Shaping a minibinder against the methyltransferase RsmD

How can a small helical protein grip a surface made largely of loops? This site on RsmD, the 16S rRNA (guanine(966)-N(2))-methyltransferase from Actinomycetota, mixes exposed backbone and small side chains with charges of both signs. A binder has to compensate for the water it displaces from those polar groups while also fitting their contours.

The target sequence is: MRVIAGTARGRRLAAPPGRDTRPTSDRVREALFSSIAAAVPGAAVCDLFAGSGALGIEALSRGAARATFVERDAGAVAAIRQNLRRTEVDDAGQVVHAEAAGFCRHPVGGPFDLLLCDPPYAVDSMVVGRLFEALRQAGGLAAGALVVVERDRRGPDPAADLPSFLAEDRRRSYGDTMLIYLHADEAMTT

The starting binder, 66 residues long, is: ELAELQRLRELMREVRREREREYAAFERRRGRPLTPKDKLGIFQRVMGGNPEAKRLYEKFMQLARR

Structure prediction before any mutation:
């Protein structure tokens, strides 16, 4: 797995040890960042289920101002820190070793302009929706924030489980992967 | 190619520092939090003031083309 574009282009990223999850393919990551290209420069980014940190690091490589990486697994946290050093974006990255629910109730590094959310497929979309609502309530989302959710295309449609302050802009499929692009209402100030 | 990427990283660290100064100045002047549009606009102005950074950034962002 490699950084696709920007200041860290071509740098290899280590996977977390002992994980039996397929990483987001380079194709899906390229398509994601092509779709959100205008939102990345200068953004405060949150990589909420960070894993290896590939999404947040790609954002930093492409010019994001900073990124917060949330991950509960100690091995994955170590991989994120290693990858931040390998890509030389570690001065713009903040790693939060925490469960997503705890982070969303008391966020650090926000408010965020761009929320990247690639939860394990076993995490129910209703839980994901509650995380987004908690983050909003804590003031962790900027007005007009863009939210990108990655889900299994074969699974239940998450739309009914996502909170109403998020308006869906579009969705796209790449094989078995579904990317859903949403924005937070611009009237949201808290 | 590797030398240009290293140069771009150095320049983008300078761009980041200038951008953070601009964020602080903007908030003081406007009395409100920055929006994503404000942040993009500041990034574009800072890059416009650094032609070498802008050229290299655009070069290494063009990898999305086939």
């Amino acid at each position: 797995m490699r950084v696709i574009a920007g200041t860290a282009r071509g740098r290899r990223l280590a996977a977390p040890p002992g994980r039996d999850t397929r990483p987001t393919s380079d194709r899906v990551r390229e398509a994601l960042f092509s779709s959100i290209a205008a939102a990345v420069p200068g953004a405060a980014v949150c990589d909420l289920f960070a894993g290896s940190g590939a999404l947040g690091i790609e954002a930093l490589s492409r010019g994001a101002a900073r990124a917060t990486f949330v991950e509960r697994d100690a091995g994955a946290v170590a991989a994120i820190r290693q990858n931040l050093r390998r890509t030389e974006v570690d001065d713009a990255g903040q790693v939060v070793h925490a469960e997503a629910a705890g982070f969303c109730r008391h966020p650090v590094g926000g408010p965020f302009d761009l929320l990247l959310c690639d939860p394990p497929y076993a995490v129910d979309s209703m839980v994901v929706g509650r995380l987004f609502e908690a983050l909003r309530q804590a003031g962790g989302l900027a007005a007009g924030a863009l939210v990108v959710v990655e889900r299994d295309r074969r699974g239940p449609d998450p739309a009914a489980d996502l909170p109403s302050f998020l308006a869906e802009d579009r969705r796209r499929s790449y094989g078995d992967t579904m990317l859903i692009y949403l924005h937070a209402d611009e009237a949201m100030t808290t | 190619e590797l030398a240009e990427l290293q140069r771009l990283r150095e320049l983008m660290r300078e761009v980041r520092r200038e951008r953070e100064r601009e964020y602080a100045a903007f908030e003081r002047r406007r009395g409100r939090p920055l929006t994503p549009k404000d942040k993009l606009g500041i990034f574009q102005r800072v890059m416009g003031g650094n032609p070498e950074a802008k050229r290299l950034y655009e070069k290494f962002m063009q990898l999305a083309r086939r």

All structures here, and all verdicts on whether a substitution helps, harms or leaves binding alone, come from computation rather than measurement. Each design is made from the running best and compared with it.

What does L34P do at a binder loop position where leucine has no lasting contact with the target? The design ranks about the same, and the running best stays. Pro34 makes no steady contact either, and the loop apparently tolerates its more restricted backbone.

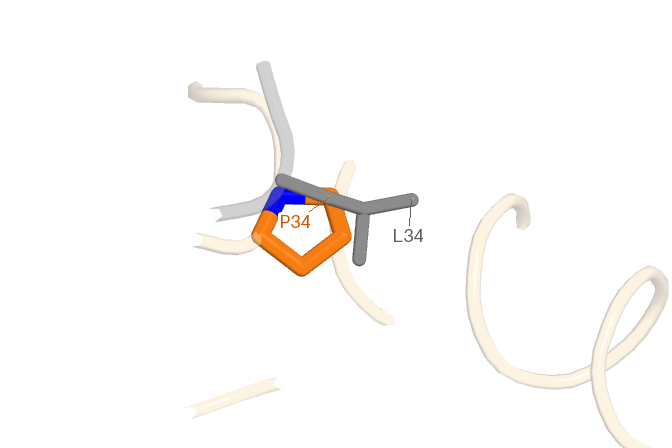
L34P is shown with the old side chain gray and the new one orange; target residues, blue in close-ups, are too distant to appear here. Here and below, any dashes link polar atoms that lie close in one sampled model; the discussion ignores those that don't recur across predictions.

Met12, in the binder's first helix, rests against target Thr7, so how does M12Q fare? It ranks lower and is set aside. The binder cannot be placed with confidence, leaving its new contacts unknown. A polar amide may be a poorer partner than methionine for threonine's methyl group.

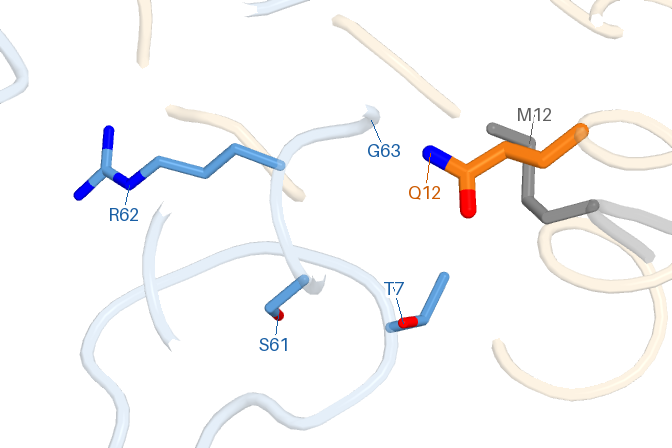
M12Q is shown with target Thr7, Ser61, Arg62 and Gly63.

What happens with R9W and K39H together? In the first helix, binder Arg9 lies against target Thr7, hydrogen-bonds to its backbone and forms a salt bridge with Glu88, close to the target's like-charged Arg11. In the second, binder Lys39 pairs with target Asp113 near Arg66. The combination is predicted to weaken binding greatly and is dropped. No reliable arrangement emerges. Losing both salt bridges is a plausible cause, but the two effects cannot be separated.

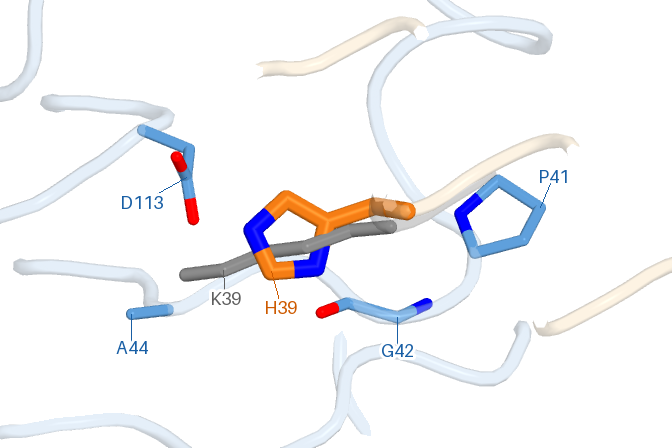
K39H is laid onto the earlier pose beside target Pro41, Gly42, Ala44 and Asp113.

How does R9K affect the binder arginine that meets target Thr7 and Glu88? The predicted effect is neutral, so arginine stays. Lysine keeps the Thr7 packing and the Glu88 salt bridge but lacks the hydrogen bond to Thr7, and binder Arg13 loses its bond to the Glu88 backbone. Those hydrogen bonds appear dispensable while the charge pair survives.

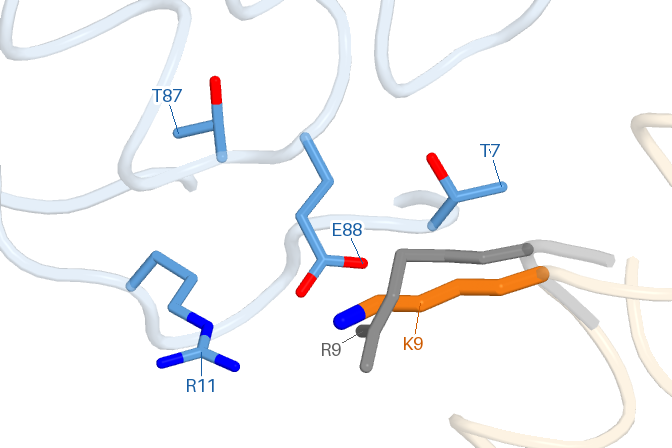
R9K appears with target Thr7, Arg11, Thr87 and Glu88.

Tyr23, in the binder's first helix, hydrogen-bonds to the backbone of target Gly42. What follows when Y23F removes its hydroxyl? The design comes out behind in the prediction and is not kept. Its placement is uncertain, but since the ring is preserved, the missing hydrogen bond is the likely reason.

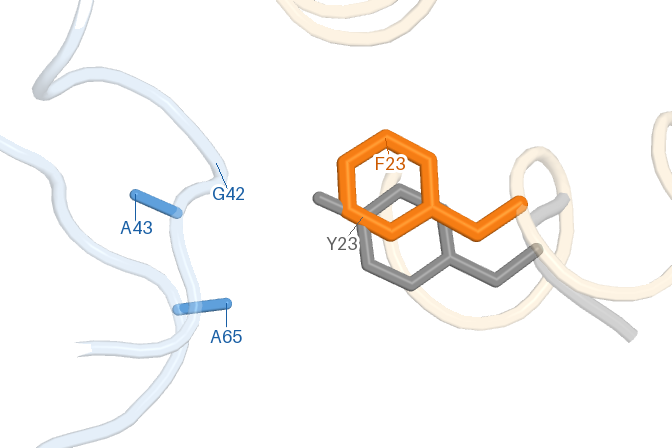
Y23F is drawn beside target Gly42, Ala43 and Ala65.

What about M61W, where a methionine in the binder's third helix leans on target Arg62? This substitution is predicted to diminish binding, so methionine remains. There is no dependable model of the new contacts. A broad, rigid indole may fit badly where a flexible chain can adapt.

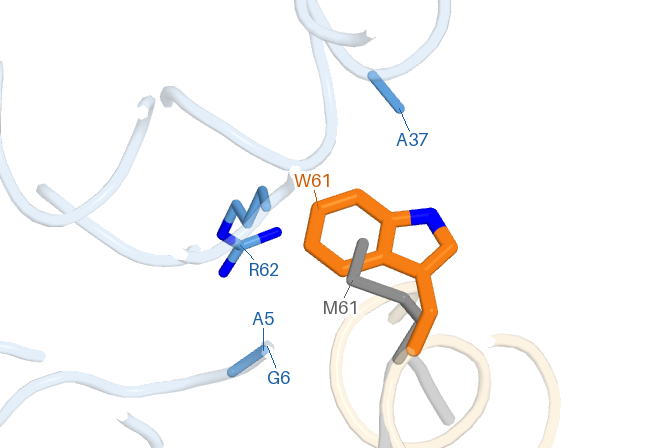
M61W is laid onto the earlier pose with target Ala5, Gly6, Ala37 and Arg62.

Leu2, early in the binder's first helix, has no steady partner on the target. What does L2E change? The design ranks higher and becomes the running best. Glu2 forms a salt bridge with target Arg11, which probably explains the gain: an idle position now complements a nearby positive charge.

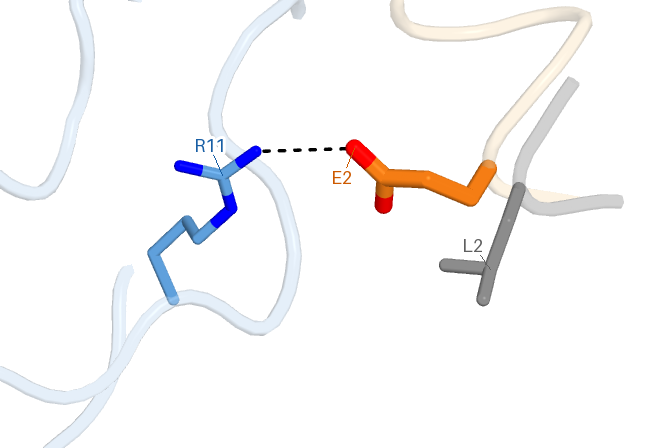
L2E is shown with target Arg11.

How does R9M fare, given binder Arg9's hydrogen bond to target Thr7 and salt bridge with Glu88? The predicted effect is negative, and arginine is retained. Methionine still touches both residues but makes neither polar interaction. Because lysine is tolerated without the hydrogen bond, positive charge seems to be the important property here.

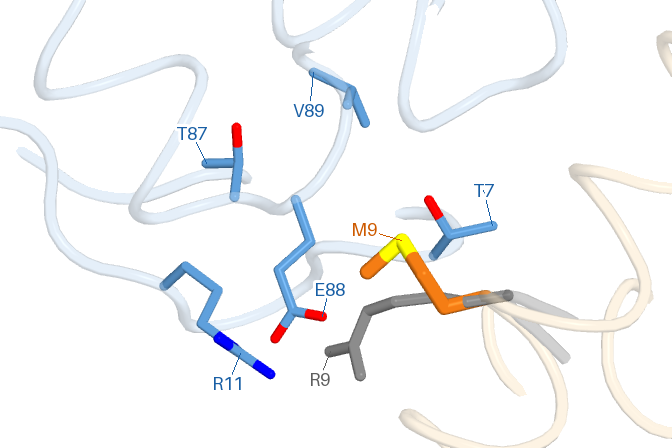
R9M appears among target Thr7, Arg11, Thr87, Glu88 and Val89.

What comes of P33L, at a binder loop proline with no persistent target contact? The prediction is essentially unchanged, as is the running best. Leu33 grazes target Pro111, and binder Glu1 gains a salt bridge with the target's own Arg9. Both contacts may be too peripheral to matter.

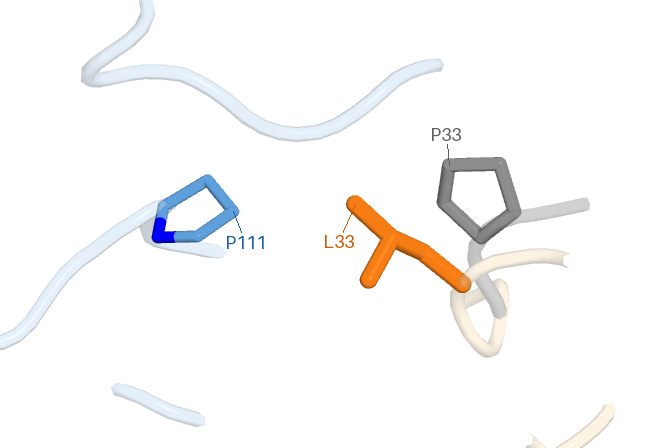
P33L is drawn with target Pro111.

Leu63, in the binder's C-terminal loop, lies against target Arg9. What is the effect of L63P? It is predicted to strengthen binding and is carried forward with L2E. Pro63 sits against target Ile4 instead. Its ring may suit that nonpolar neighbour, and its restricted backbone may help organize the tail.

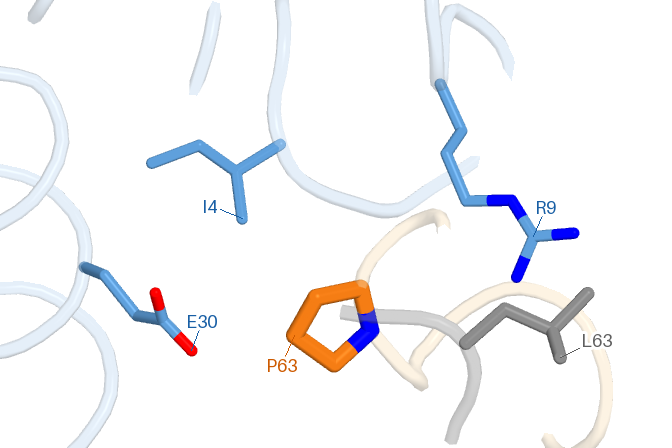
L63P is shown with target Ile4, Arg9 and Glu30.

What do R19L and A64W do together? Arg19, in the binder's first helix, contacts target Gly42 and Ala65, while Ala64 in its tail touches target Arg9 and shares a backbone hydrogen bond with Ile4. The design comes out far ahead in the prediction, and both substitutions join the running best.

Trp64 keeps that hydrogen bond and spreads across target Arg2, Ile4, Arg9 and Gly10, whereas Leu19 only brushes the arginine's former partners. Elsewhere, binder Arg9 gains packing with target Thr7, binder Arg13 pairs with target Glu88, and binder Arg16 trades its salt bridge with target Asp91 for a hydrogen bond to the Leu60 backbone. The gain could reflect broader tail contact, less crowding of positive charges along the first helix, or both, so neither substitution can take sole credit.

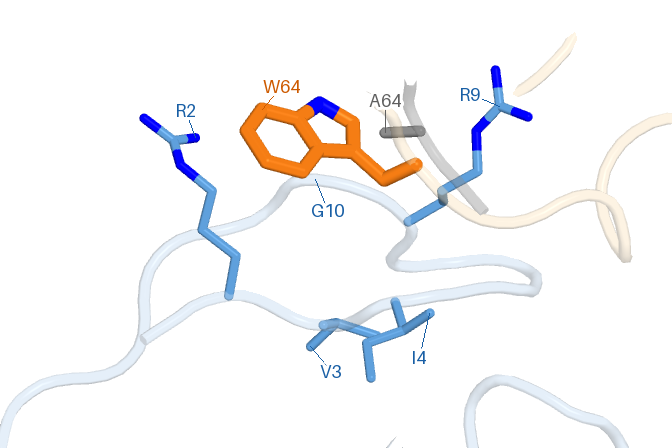
A64W appears with target Arg2, Val3, Ile4, Arg9 and Gly10.

How does the pair E1M and K59L compare? The binder's N-terminal Glu1 forms a salt bridge with target Arg9, which Lys59 in its third helix only skims. The design ranks about level and is not adopted. Neither new side chain holds a target contact, suggesting that the old interactions contribute little.

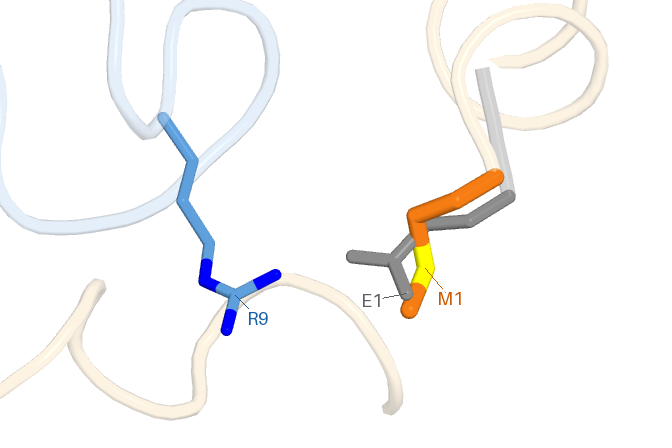
E1M is shown beside target Arg9.

Thr35, in a binder loop, just reaches target Asp113 and Ala143. What does T35F bring? Predicted binding stays much the same, so threonine remains. Phe35 settles against Ala143, binder Arg13 gains a salt bridge with target Asp91, and binder Tyr23 and Pro36 gain packing with target Gly42 and Gly144, respectively. The contacts do not explain why these additions yield no advantage.

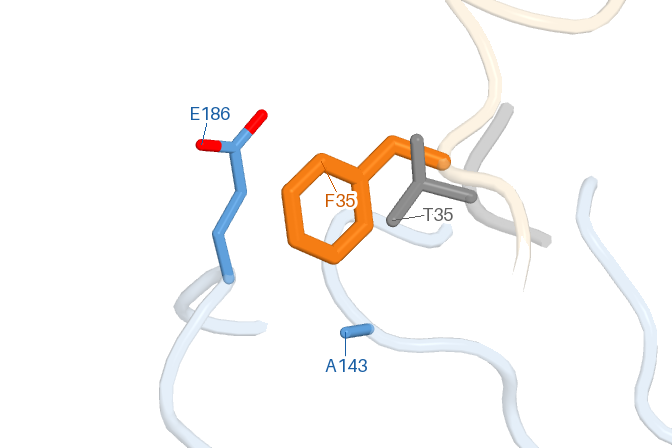
T35F is drawn with target Ala143 and Glu186.

What happens when W64E replaces the binder tryptophan that covers target Arg2, Ile4, Arg9 and Gly10? The design comes out about even in the prediction, and Trp64 stays. Glu64 touches only target Arg9 and lacks the backbone hydrogen bond to Ile4. General attraction to the nearby arginines might compensate, or R19L may account for much of the earlier gain. The contacts do not settle the matter.

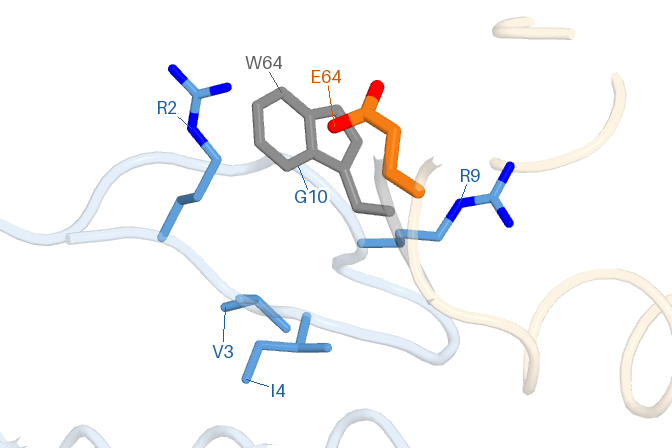
W64E appears with target Arg2, Val3, Ile4, Arg9 and Gly10.

Gln62, in the binder's tail, hydrogen-bonds through its backbone to target Arg9. How does Q62R rank? It holds roughly level, leaving the running best in place. Arg62 makes the same bond, as might be expected of an interaction that does not use the side chain.

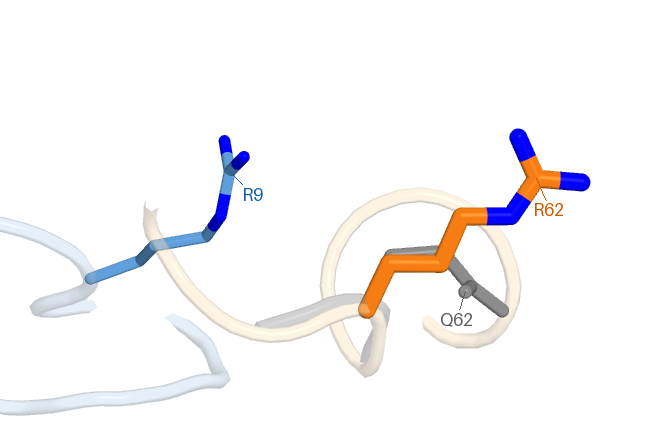
Q62R is shown with target Arg9.

What does K39E do to the binder lysine that lies against target Asp113 and pairs with its charge, near target Arg66? The predicted effect is strongly negative, and lysine is kept. No trustworthy bound arrangement is found. Reversing the charge probably turns attraction to Asp113 into repulsion, with Arg66 offering no adequate replacement. This also fits the poor showing of the design containing K39H.

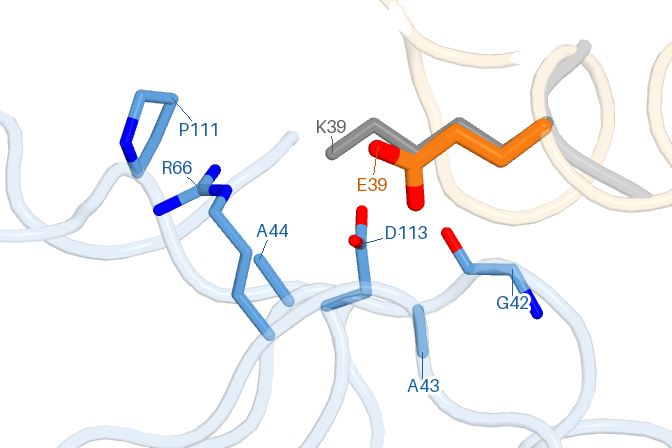
K39E is laid onto the earlier pose near target Ala44, Arg66, Pro111 and Asp113.

What results from combining E1R and F43S? Binder Glu1 pairs with target Arg9, and Phe43 in the binder's second helix rests on target Pro41. The design ranks far lower, and neither substitution is retained. Arg1 now sits near a like charge. Ser43 still touches Pro41, but binder Leu40 no longer does. New contacts from binder Tyr23 to target Gly42 and from the binder's Pro63 backbone to target Arg9 do not make up the difference. Thinner nonpolar cover over Pro41 is a plausible cause, although repulsion at Arg1 may share the blame.

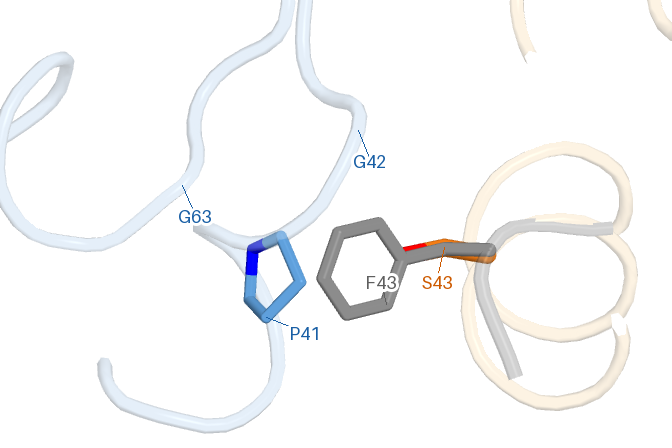
F43S is drawn with target Pro41, Gly42 and Gly63.

Arg16, in the binder's first helix, hydrogen-bonds to the backbones of target Leu60 and Ala64 and lies along Ala65 and Ala92. How does R16I fare? It is predicted to weaken binding and is set aside. Ile16 contacts target Gly63 and Ala65, but its side chain cannot donate hydrogen bonds, which likely accounts for part of the loss.

The changes also spread. Binder Arg13 loses its salt bridge with target Glu88, binder Pro36 leaves target Asp113, and binder Tyr23 shifts its hydrogen bond from target Gly42 to Pro41. Binder Glu20 pairs with target Arg66, while binder Glu2 approaches the target's like-charged Glu88.

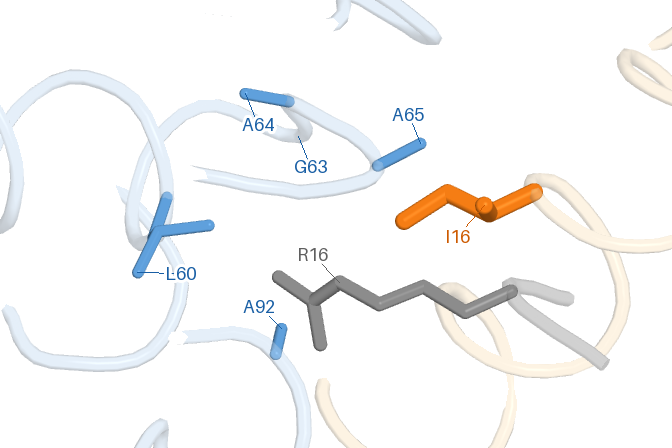
R16I appears with target Leu60, Gly63, Ala64, Ala65 and Ala92.

The best design overall carries L2E, R19L, L63P and A64W. It ranks far higher than the start, and its interface is modelled with confidence.

Its sequence is: EEAELQRLRELMREVRRELEREYAAFERRRGRPLTPKDKLGIFQRVMGGNPEAKRLYEKFMQPWRR

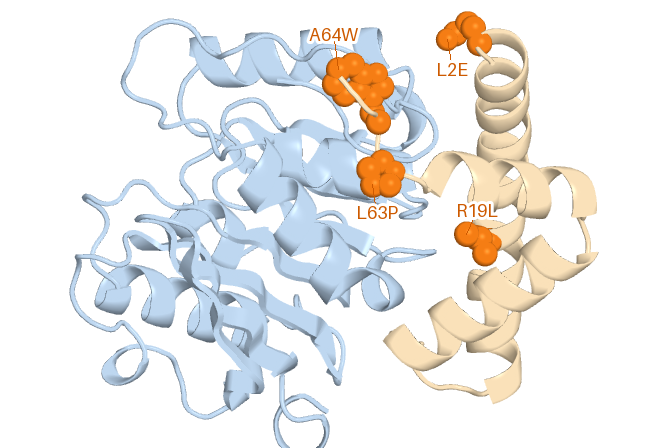
The whole final complex shows the target in pale blue and the binder in pale orange, with side chains that differ from the start as orange spheres.

What, then, does this target want? Along the binder's first helix, the predictions favor an acid at position 2 facing target Arg11, arginine or lysine at 9 near target Glu88, and methionine over glutamine at 12 against target Thr7. They also favor side chains that hydrogen-bond to exposed target backbone, as binder Arg16 and Tyr23 do. In the second helix, they favor a positive residue at 39 for target Asp113 and, less certainly, nonpolar cover from Leu40 and Phe43 over target Pro41.

Toward the binder's C-terminus, the predictions prefer methionine to tryptophan at 61 beside target Arg62, and proline to leucine at 63 beside target Ile4. Binder Tyr57 and Phe60 also bond to target backbone but are untested. Leu19 and Trp64 are favored as a pair, though glutamate serves about as well at 64, and the substitutions tried at loop positions 33 to 35 and 62 make little difference. The changes to avoid, as predicted, are removing the charge at 9, reversing it at 39, stripping the hydrogen-bond donors from 16 or 23, and combining a small polar residue at 43 with a positive one at 1.